The binder covers a surface where a β-strand runs beside helices on the target, an LLM class flavin-dependent oxidoreductase from Actinomycetes (possibly one domain of it). The strand offers backbone hydrogen bonds, and the helices offer hydrophobic side chains bordered by charged ones. Every structure and outcome here is predicted, and none is measured.

Target sequence: QVADGWLGTSFVPEGAAEGYFAPLDEGLAAAGRERAGFDVCQGAEVAFARDEEALAAMVAGRKKELAFSLGGMGSASTNFYNRAYSRQGWADVAAEVRGRWQAGDRDGAAGLVTDEMVLATTLIGTEDMIRRRLRVWRDAGVDTVRLYPAGDTLTERLDTLGRAIELVHAT

Starting minibinder, 63 residues: SSLRARQTAPGRYLLEASSGASVPLRVDADGRVSLDPALRSLSVRYADGFVVEDDNKRLVYLP

Structure prediction before any mutation:
């Protein structure tokens, strides 16, 4: 079966339905279309943490990547990631991260990224944490998850995918 | 323009494009997936099946 449509996003935090899907619905209605039959897709990195030490390391690493995305990509008016996170409740943090990054304080910028920002927008965690996040996204209206698997080798990435697919289908 | 999954055996699928091209997919008993190594991502539905994204970002549902 084939569905026509794609709504890519890097995250779907709680409350996204009001701030994200309402503009989509208005645009579709203006074109004489409905959202029914439209596949809502959420993209996310997926990484399984074996224990709390591994989880902390994964989260810390992701904070550095987010700081680059929020602070270093594009101008203030064209930074796609900064605008996306700002609209979903992290406007103050996103602005502060950008300010620190632009001033050359990359470690300080990464330090402003919270655990919640990482965990709410990724599938990084223990299996139980990931199951809960997948349920939050399903309840928010996500139909499809685009999995970007962790792993340095193809075998590791495929293993991560296999584990993640099992959890998505169990949700 | 789509890919379709056809189950060929328990845990084994053939991803078939409308062009006639195909690539095998296997899901082991442990839930591990075997896919084309060139794939950097895989989309999956909450409902049964997988979703494969082609170069035009079109979604294909796999049973």
């Amino acid at each position: 079966q084939v569905a026509d449509g794609w709504l890519g996003t890097s995250f779907v935090p709680e409350g996204a339905a009001e701030g994200y899907f309402a503009p989509l619905d208005e645009g579709l209605a203006a074109a004489g279309r409905e959202r029914a039959g439209f596949d809502v897709c959420q993209g996310a990195e997926v990484a399984f943490a074996r224990d709390e030490e591994a989880l902390a390391a994964m989260v810390a690493g992701r904070k550095k990547e987010l700081a680059f995305s929020l602070g270093g990509m594009g101008s203030a008016s064209t930074n796609f990631y900064n605008r996306a996170y700002s609209r979903q409740g992290w406007a103050d943090v996103a602005a502060e991260v950008r300010g620190r990054w632009q001033a050359g304080d990359r470690d300080g910028a990464a330090g402003l990224v919270t655990d919640e920002m990482v965990l709410a927008t990724t599938l990084i965690g223990t299996e139980d944490m990931i199951r809960r996040r997948l349920r939050v996204w399903r309840d928010a209206g996500v139909d499809t998850v685009r999995l970007y698997p962790a792993g340095d080798t193809l075998t590791e990435r495929l293993d991560t995918l296999g584990r993640a697919i099992e959890l998505v289908h169990a949700t | 323009s789509s890919l379709r999954a056809r189950q060929t055996a328990p845990g084994r699928y053939l991803l078939e494009a409308s062009s006639g091209a195909s690539v095998p997919l296997r899901v082991d008993a442990d839930g591990r997936v075997s896919l084309d190594p060139a794939l950097r991502s895989l989309s999956v539905r909450y409902a049964d099946g997988f979703v494969v994204e082609d170069d035009n970002k079109r979604l294909v549902y796999l049973p």

The binder's first strand pairs with the target's: Leu42 bonds to target Leu147, and Val44 to target Val145. Each mutant is compared with the baseline, the best design so far, and its replacements carry forward only if it improves on that design.

## Mutant 1: R40K and Y46W

Binder Arg40 makes a backbone hydrogen bond with target Arg157. Binder Tyr46 sits among target Leu134, Arg138, Val142 and Val168, bonding to the backbone at Leu134, Arg138 and Asp143. The pair is expected to make little difference. The pose shifts and Lys40 only grazes the target, while Trp46 reaches target Trp137 and bonds to the backbone of Val142. Gains and losses may cancel.

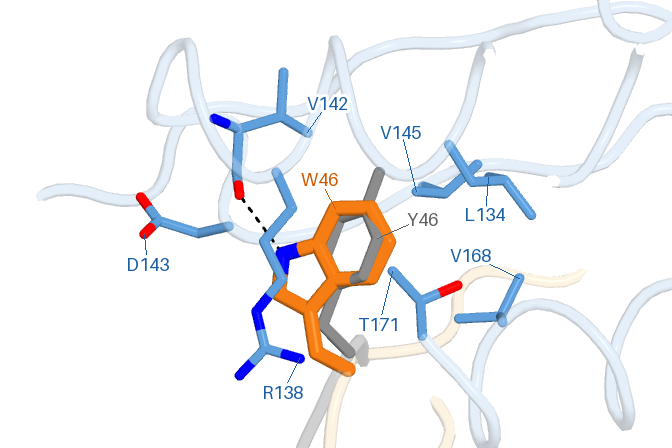
Y46W near target Leu134, Arg138 and Val142, with the old side chain gray, the new one orange and target residues blue. Dashes in these pictures mark polar contacts in a single prediction; the text goes by what most predictions agree on, which may be fewer bonds.

## Mutant 2: V44A and L62F

Binder Val44 presses against target Leu147, Ile165, Val168 and His169, while Leu62, in the third strand, has no lasting contact. This mutant is expected to help greatly and becomes the baseline. Ala44 keeps the strand bond and touches Ile165 and Val168; Phe62 stays off the interface. Binder Leu3 and Val23 now reach target Leu158 and Leu154, respectively. A smaller side chain may let the binder settle closer, though neither replacement is isolated.

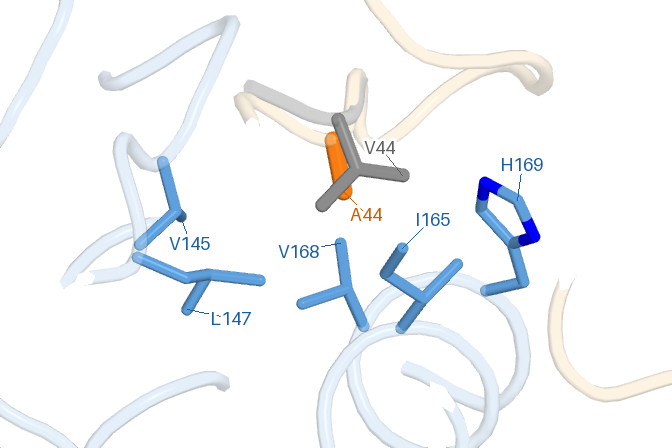
V44A beside target Val145, Ile165 and Val168.

## Mutant 3: R40E and L59R

Binder Arg40 now skims target Leu147, Tyr148 and Pro149, and Leu59, in the third strand, rests on target Trp6. Together the replacements are expected to hurt badly. No reliable pose emerges. Reversing a charge near the paired strands could be responsible, but this mutant cannot separate the two changes.

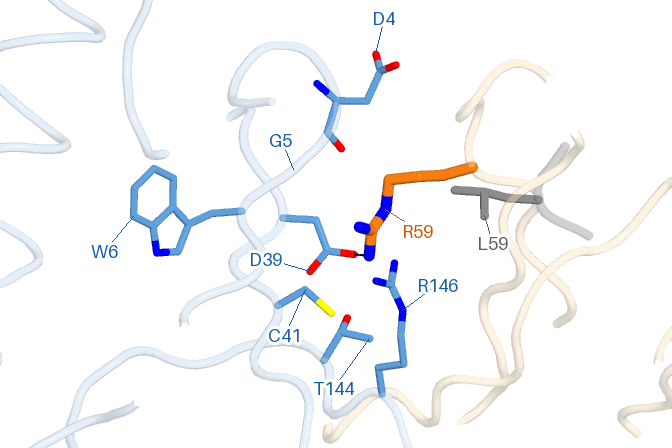
L59R near target Asp4, Trp6 and Arg146.

## Mutant 4: L42V

Binder Leu42 pairs with target Leu147 and leans on Leu161. Shortening it is expected to help, and Val42 joins the baseline. Both contacts survive. Binder Ser19 gains a hydrogen bond to target Asp159, and binder Asp36 and Ala38 settle on target Leu154 and Arg157, while contacts with target Tyr148 and Trp6 lapse. Valine suits β-strands, and its smaller size may bring the loops closer.

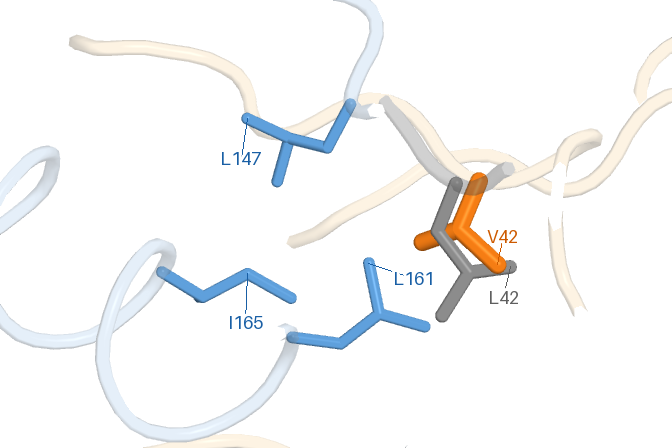
L42V beside target Leu147, Leu161 and Ile165.

## Mutant 5: S41G and L59N

Binder Ser41 brushes target Arg146, and Leu59 now lies against target Val2 and Ala3. The mutant is expected to neither help nor hurt. Gly41 has no persistent contact, and Asn59 keeps only Val2, suggesting that these peripheral contacts contribute little.

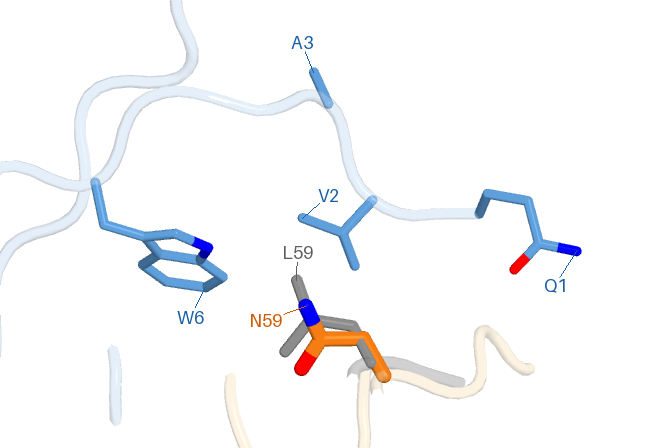
L59N near target Val2, Ala3 and Trp6.

## Mutant 6: L15P

Binder Leu15, in a loop, lightly touches target Leu158. Proline here is expected to hurt severely, and the binder cannot be placed with confidence. So faint a contact hardly explains this. Proline restricts the backbone and removes an amide hydrogen, so it may disturb the binder's fold.

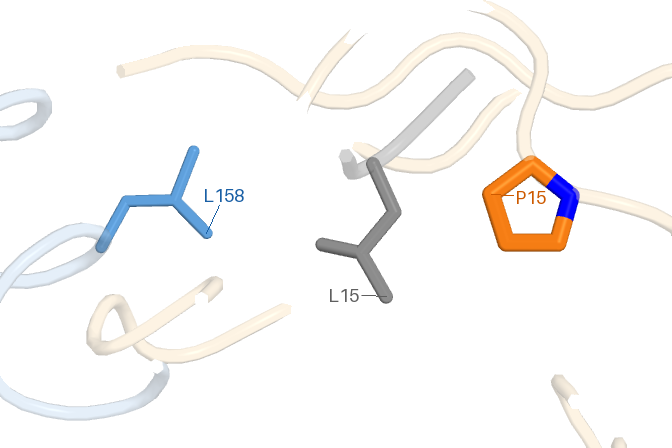
L15P, laid onto the baseline pose, near target Leu158.

## Mutant 7: Q7K and V42L

Binder Gln7 has no regular target partner, and Val42 contacts target Leu147 and Leu161. The combination is expected to hurt. Lys7 stays clear and Leu42 keeps both contacts, but binder Ala38 stops resting on target Arg157, and binder Arg40 loses the salt bridge it makes to target Glu45 in the baseline. Since this reverses L42V, leucine's bulk is the likelier cause.

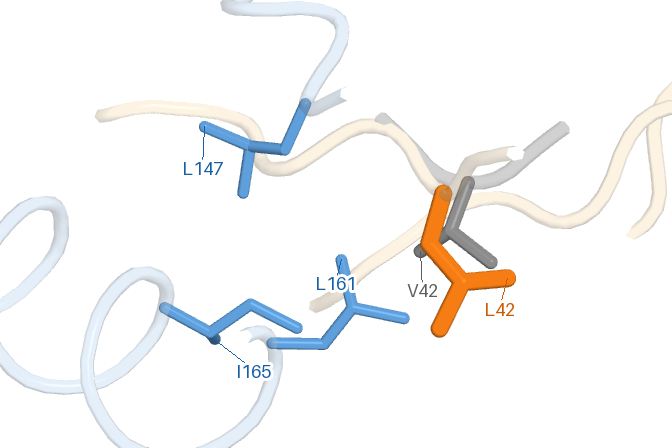
V42L beside target Leu147, Leu161 and Ile165.

## Mutant 8: R40E

Besides its salt bridge to target Glu45, binder Arg40 makes a backbone hydrogen bond with target Arg146 and lies against Tyr148. The charge reversal is expected to hurt. Glu40 merely skims the surface, and the neighboring loop loosens its packing against target Leu154 and Arg157. Trading attraction to Glu45 for repulsion is a plausible reason.

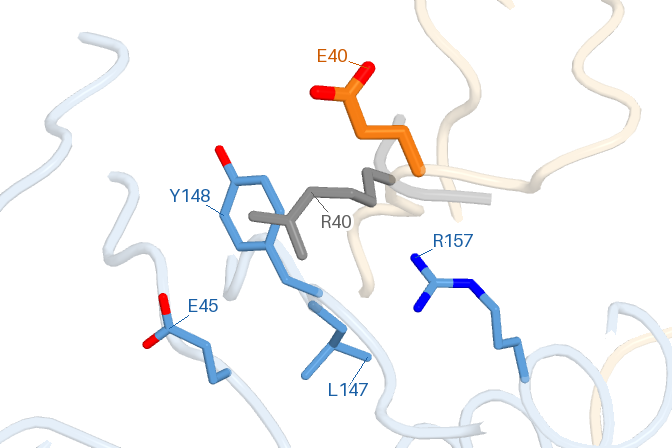
R40E among target Glu45, Tyr148 and Arg157.

## Mutant 9: L39F and A44T

Binder Leu39 nestles among target Leu154, Arg157, Leu158 and Leu161, and Ala44 faces target Ile165 and Val168. Enlarging both is expected to hurt a great deal. The prediction yields no dependable complex. Either an aromatic ring or a branched, polar threonine could crowd these hydrophobic sites.

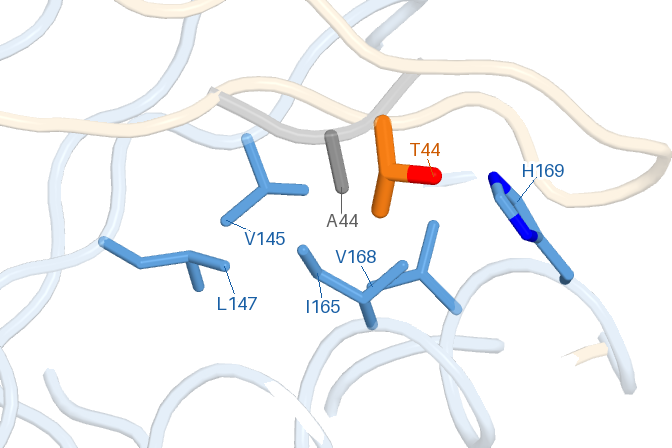
A44T, laid onto the baseline pose, near target Val145, Ile165 and Val168.

## Mutant 10: S22F and L59N

Binder Ser22 just reaches target Leu158, and Leu59 touches target Val2 and Ala3. These replacements are expected to hurt sharply, leaving the binding position uncertain. Asn59 was tolerated in mutant 5, so suspicion falls on Phe22, whose ring may not fit where serine does.

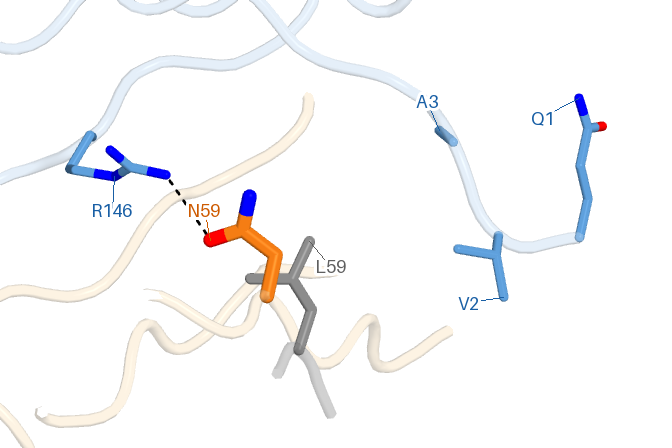
L59N near target Val2, Ala3 and Arg146.

## Mutant 11: A44V and L59P

Binder Ala44 sits against target Ile165 and Val168, and Leu59 against target Val2 and Ala3. The mutant is expected to hurt badly, and no credible pose is found. Valine may bring back crowding, but the starting design docks with it, so proline disrupting the third strand is also a strong suspect.

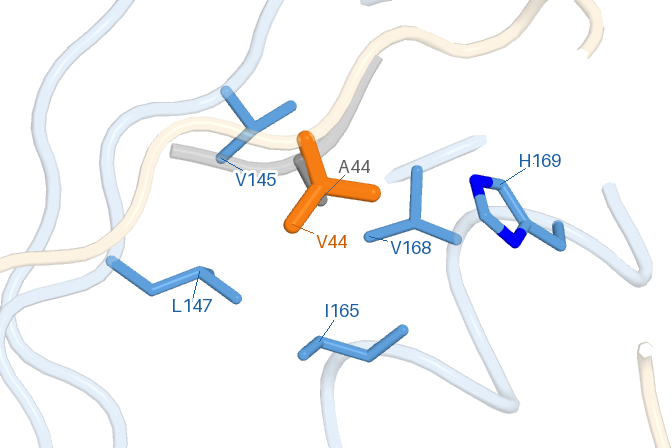
A44V beside target Ile165, Val168 and His169.

## Mutant 12: A17Q and R40T

Binder Ala17 grazes target Leu158, while Arg40 engages target Glu45, Arg146 and Tyr148. Changing both is expected to hurt heavily. The model settles on no clear arrangement. Threonine cannot make the salt bridge, which fits mutant 8, and polar Gln17 beside a leucine may add to the cost.

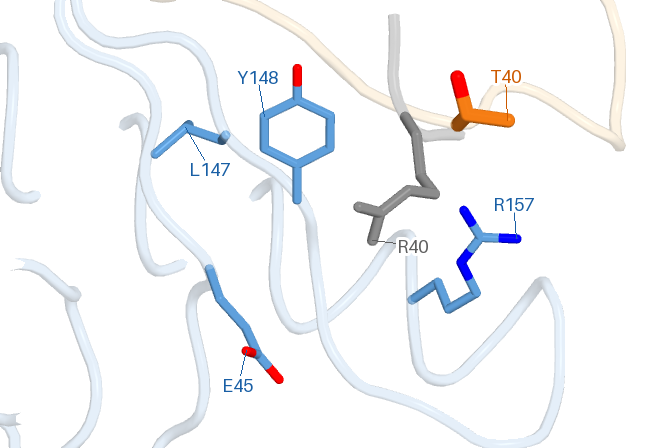
R40T among target Glu45, Tyr148 and Arg157.

## Mutant 13: S18A

Binder Ser18, in a loop, makes no sustained contact with the target. Alanine is expected to leave binding about the same. It makes no contact either, although binder Leu3 picks up target Leu161. The hydroxyl appears dispensable.

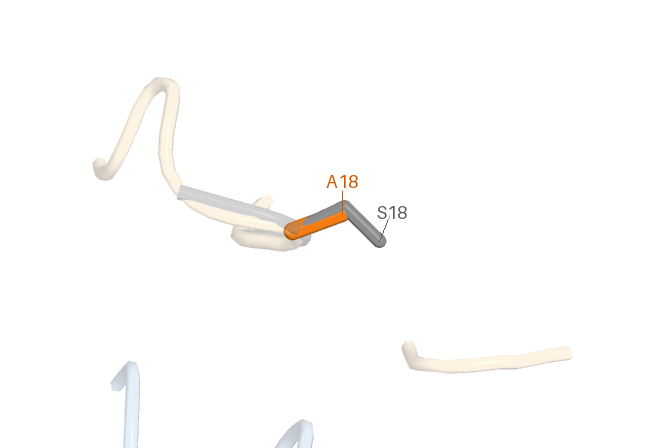
S18A, with the old binder laid onto the new pose and no target residue close enough to draw.

## Mutant 14: L3N and D48N

Binder Leu3 covers target Leu158 and Ile165, and Asp48 is at the fringe of target His169. The two asparagines are expected to hurt greatly. No trustworthy pose remains. Putting a polar amide on a hydrophobic patch makes L3N the likelier cause, though D48N is not tested alone.

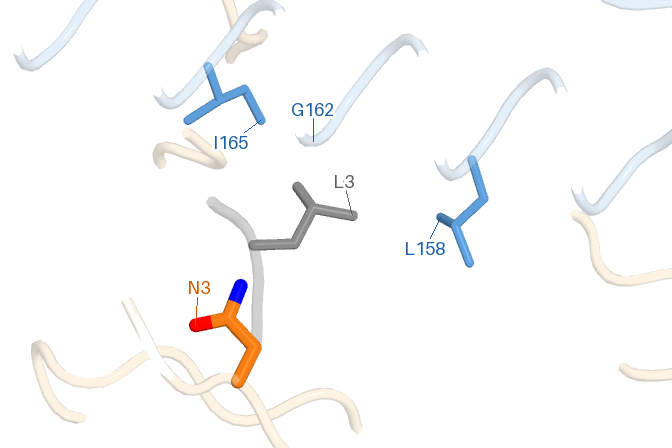
L3N, laid onto the baseline pose, near target Leu158, Gly162 and Ile165.

## Mutant 15: A17L and A38L

Binder Ala17 lightly contacts target Leu158. Binder Ala38 rests on target Arg157 and bonds to it through the backbone. The larger side chains are expected to have little net effect. Leu38 keeps both interactions and Leu17 packs against target Leu158 and Asp159, but binder Ser19 loses its bond to Asp159. That loss may offset the added packing.

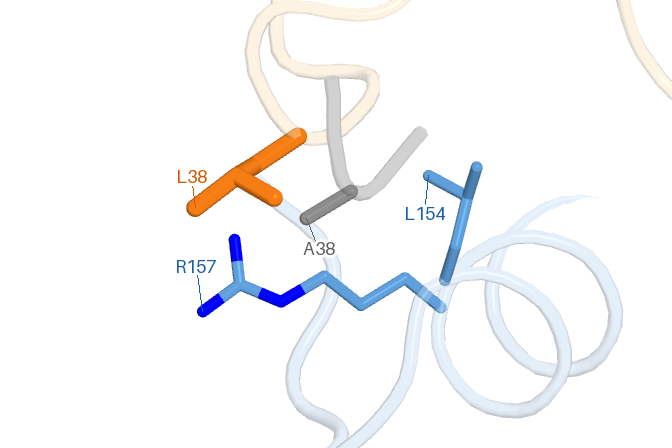
A38L beside target Leu154 and Arg157.

## Mutant 16: S19K

Binder Ser19 hydrogen-bonds to target Asp159. Lysine in its place is expected to hurt severely, with no convincing pose. Although the charges are complementary, lysine may be too long for this spot. Losing the bond is probably not the whole explanation, since mutant 15 does without it.

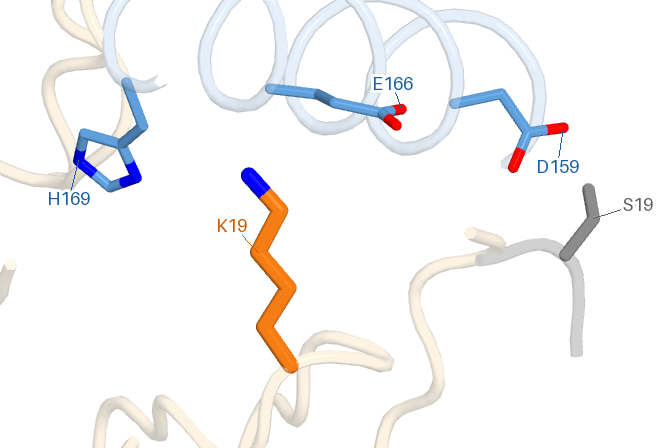
S19K, laid onto the baseline pose, near target Asp159, Glu166 and His169.

## Mutant 17: L15Y and L39W

Binder Leu15 skims target Leu158, and Leu39 fills the space among target Leu154, Arg157, Leu158 and Leu161. The aromatic pair is expected to hurt badly. The binder's placement becomes unreliable. As in mutant 9, a ring at position 39 may be too bulky, but Tyr15 could also upset the fold.

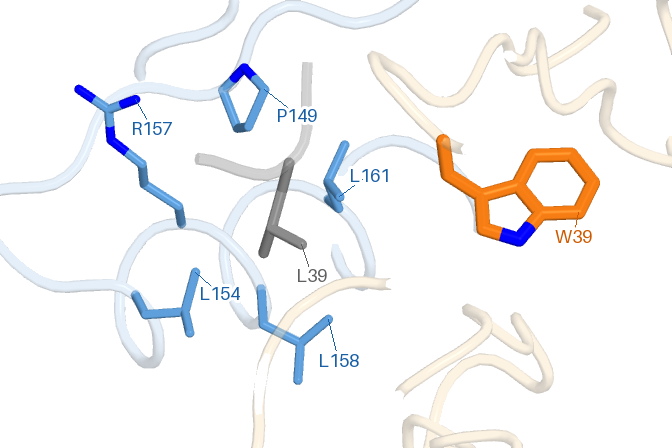
L39W, laid onto the baseline pose, among target Leu154, Arg157, Leu158 and Leu161.

## Mutant 18: V33I and L59R

Binder Val33, in a loop, has no stable target contact, while Leu59 touches target Val2 and Ala3. This pair is expected to help, and both enter the baseline. Neither Ile33 nor Arg59 holds on to the target, so the contacts do not explain the gain. Tolerance of Arg59 here points toward Glu40 as the main problem in mutant 3.

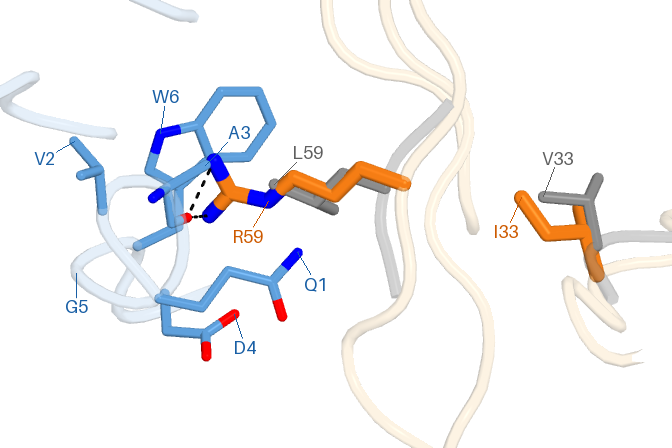
L59R and V33I, with target residues Gln1 through Trp6.

## Mutant 19: L3Q and S22T

Binder Leu3 lies across target Leu158 and Ile165, and Ser22 brushes Leu158. The replacements are expected to hurt greatly, and no well-defined complex results. A polar amide at position 3 again accompanies a large loss, though the extra methyl of Thr22 may also matter.

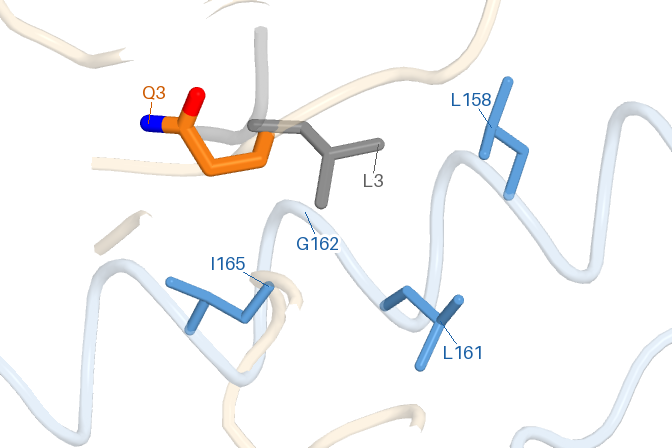
L3Q, laid onto the baseline pose, near target Leu158, Leu161 and Ile165.

## The overall best

Mutant 18 is the best design, carrying V33I, L42V, V44A, L59R and L62F. It is predicted to bind far better than the start, with a confidently modelled interface.

Final sequence: SSLRARQTAPGRYLLEASSGASVPLRVDADGRISLDPALRSVSARYADGFVVEDDNKRRVYFP

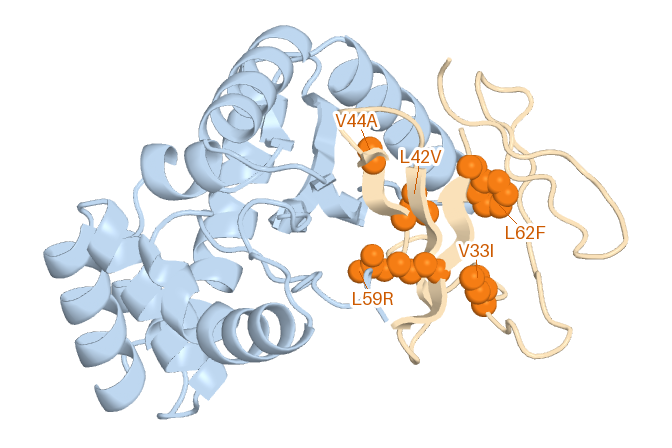
The final complex, with the target pale blue, the binder pale orange and side chains that differ from the start as orange spheres.

## What this target wants

The predictions favor a binder strand paired with target Val145 and Leu147 and carrying compact hydrophobic side chains: valine at 42 and probably alanine at 44. Beside it, binder Leu39 and Leu3 cover the helical patch of target Leu154, Leu158, Leu161 and Ile165. Medium-sized aliphatic residues appear to suit both positions. Binder Tyr46 fills the site near target Leu134 and Arg138, where tryptophan, tried with R40K, brings no net gain.

Around this core, the models favor arginine at binder position 40 facing target Glu45 and a small hydrogen-bonding residue at 19 facing target Asp159. Binder Glu53 keeps its salt bridge to target Arg146, though it is never varied.

The clearest things to avoid are proline at binder position 15, lysine at 19 and glutamate at 40, each unfavorable on its own in the predictions. Paired replacements also argue, less firmly, against aromatic rings at 39, polar amides at 3, larger residues at 22 and 44, and proline in the third strand.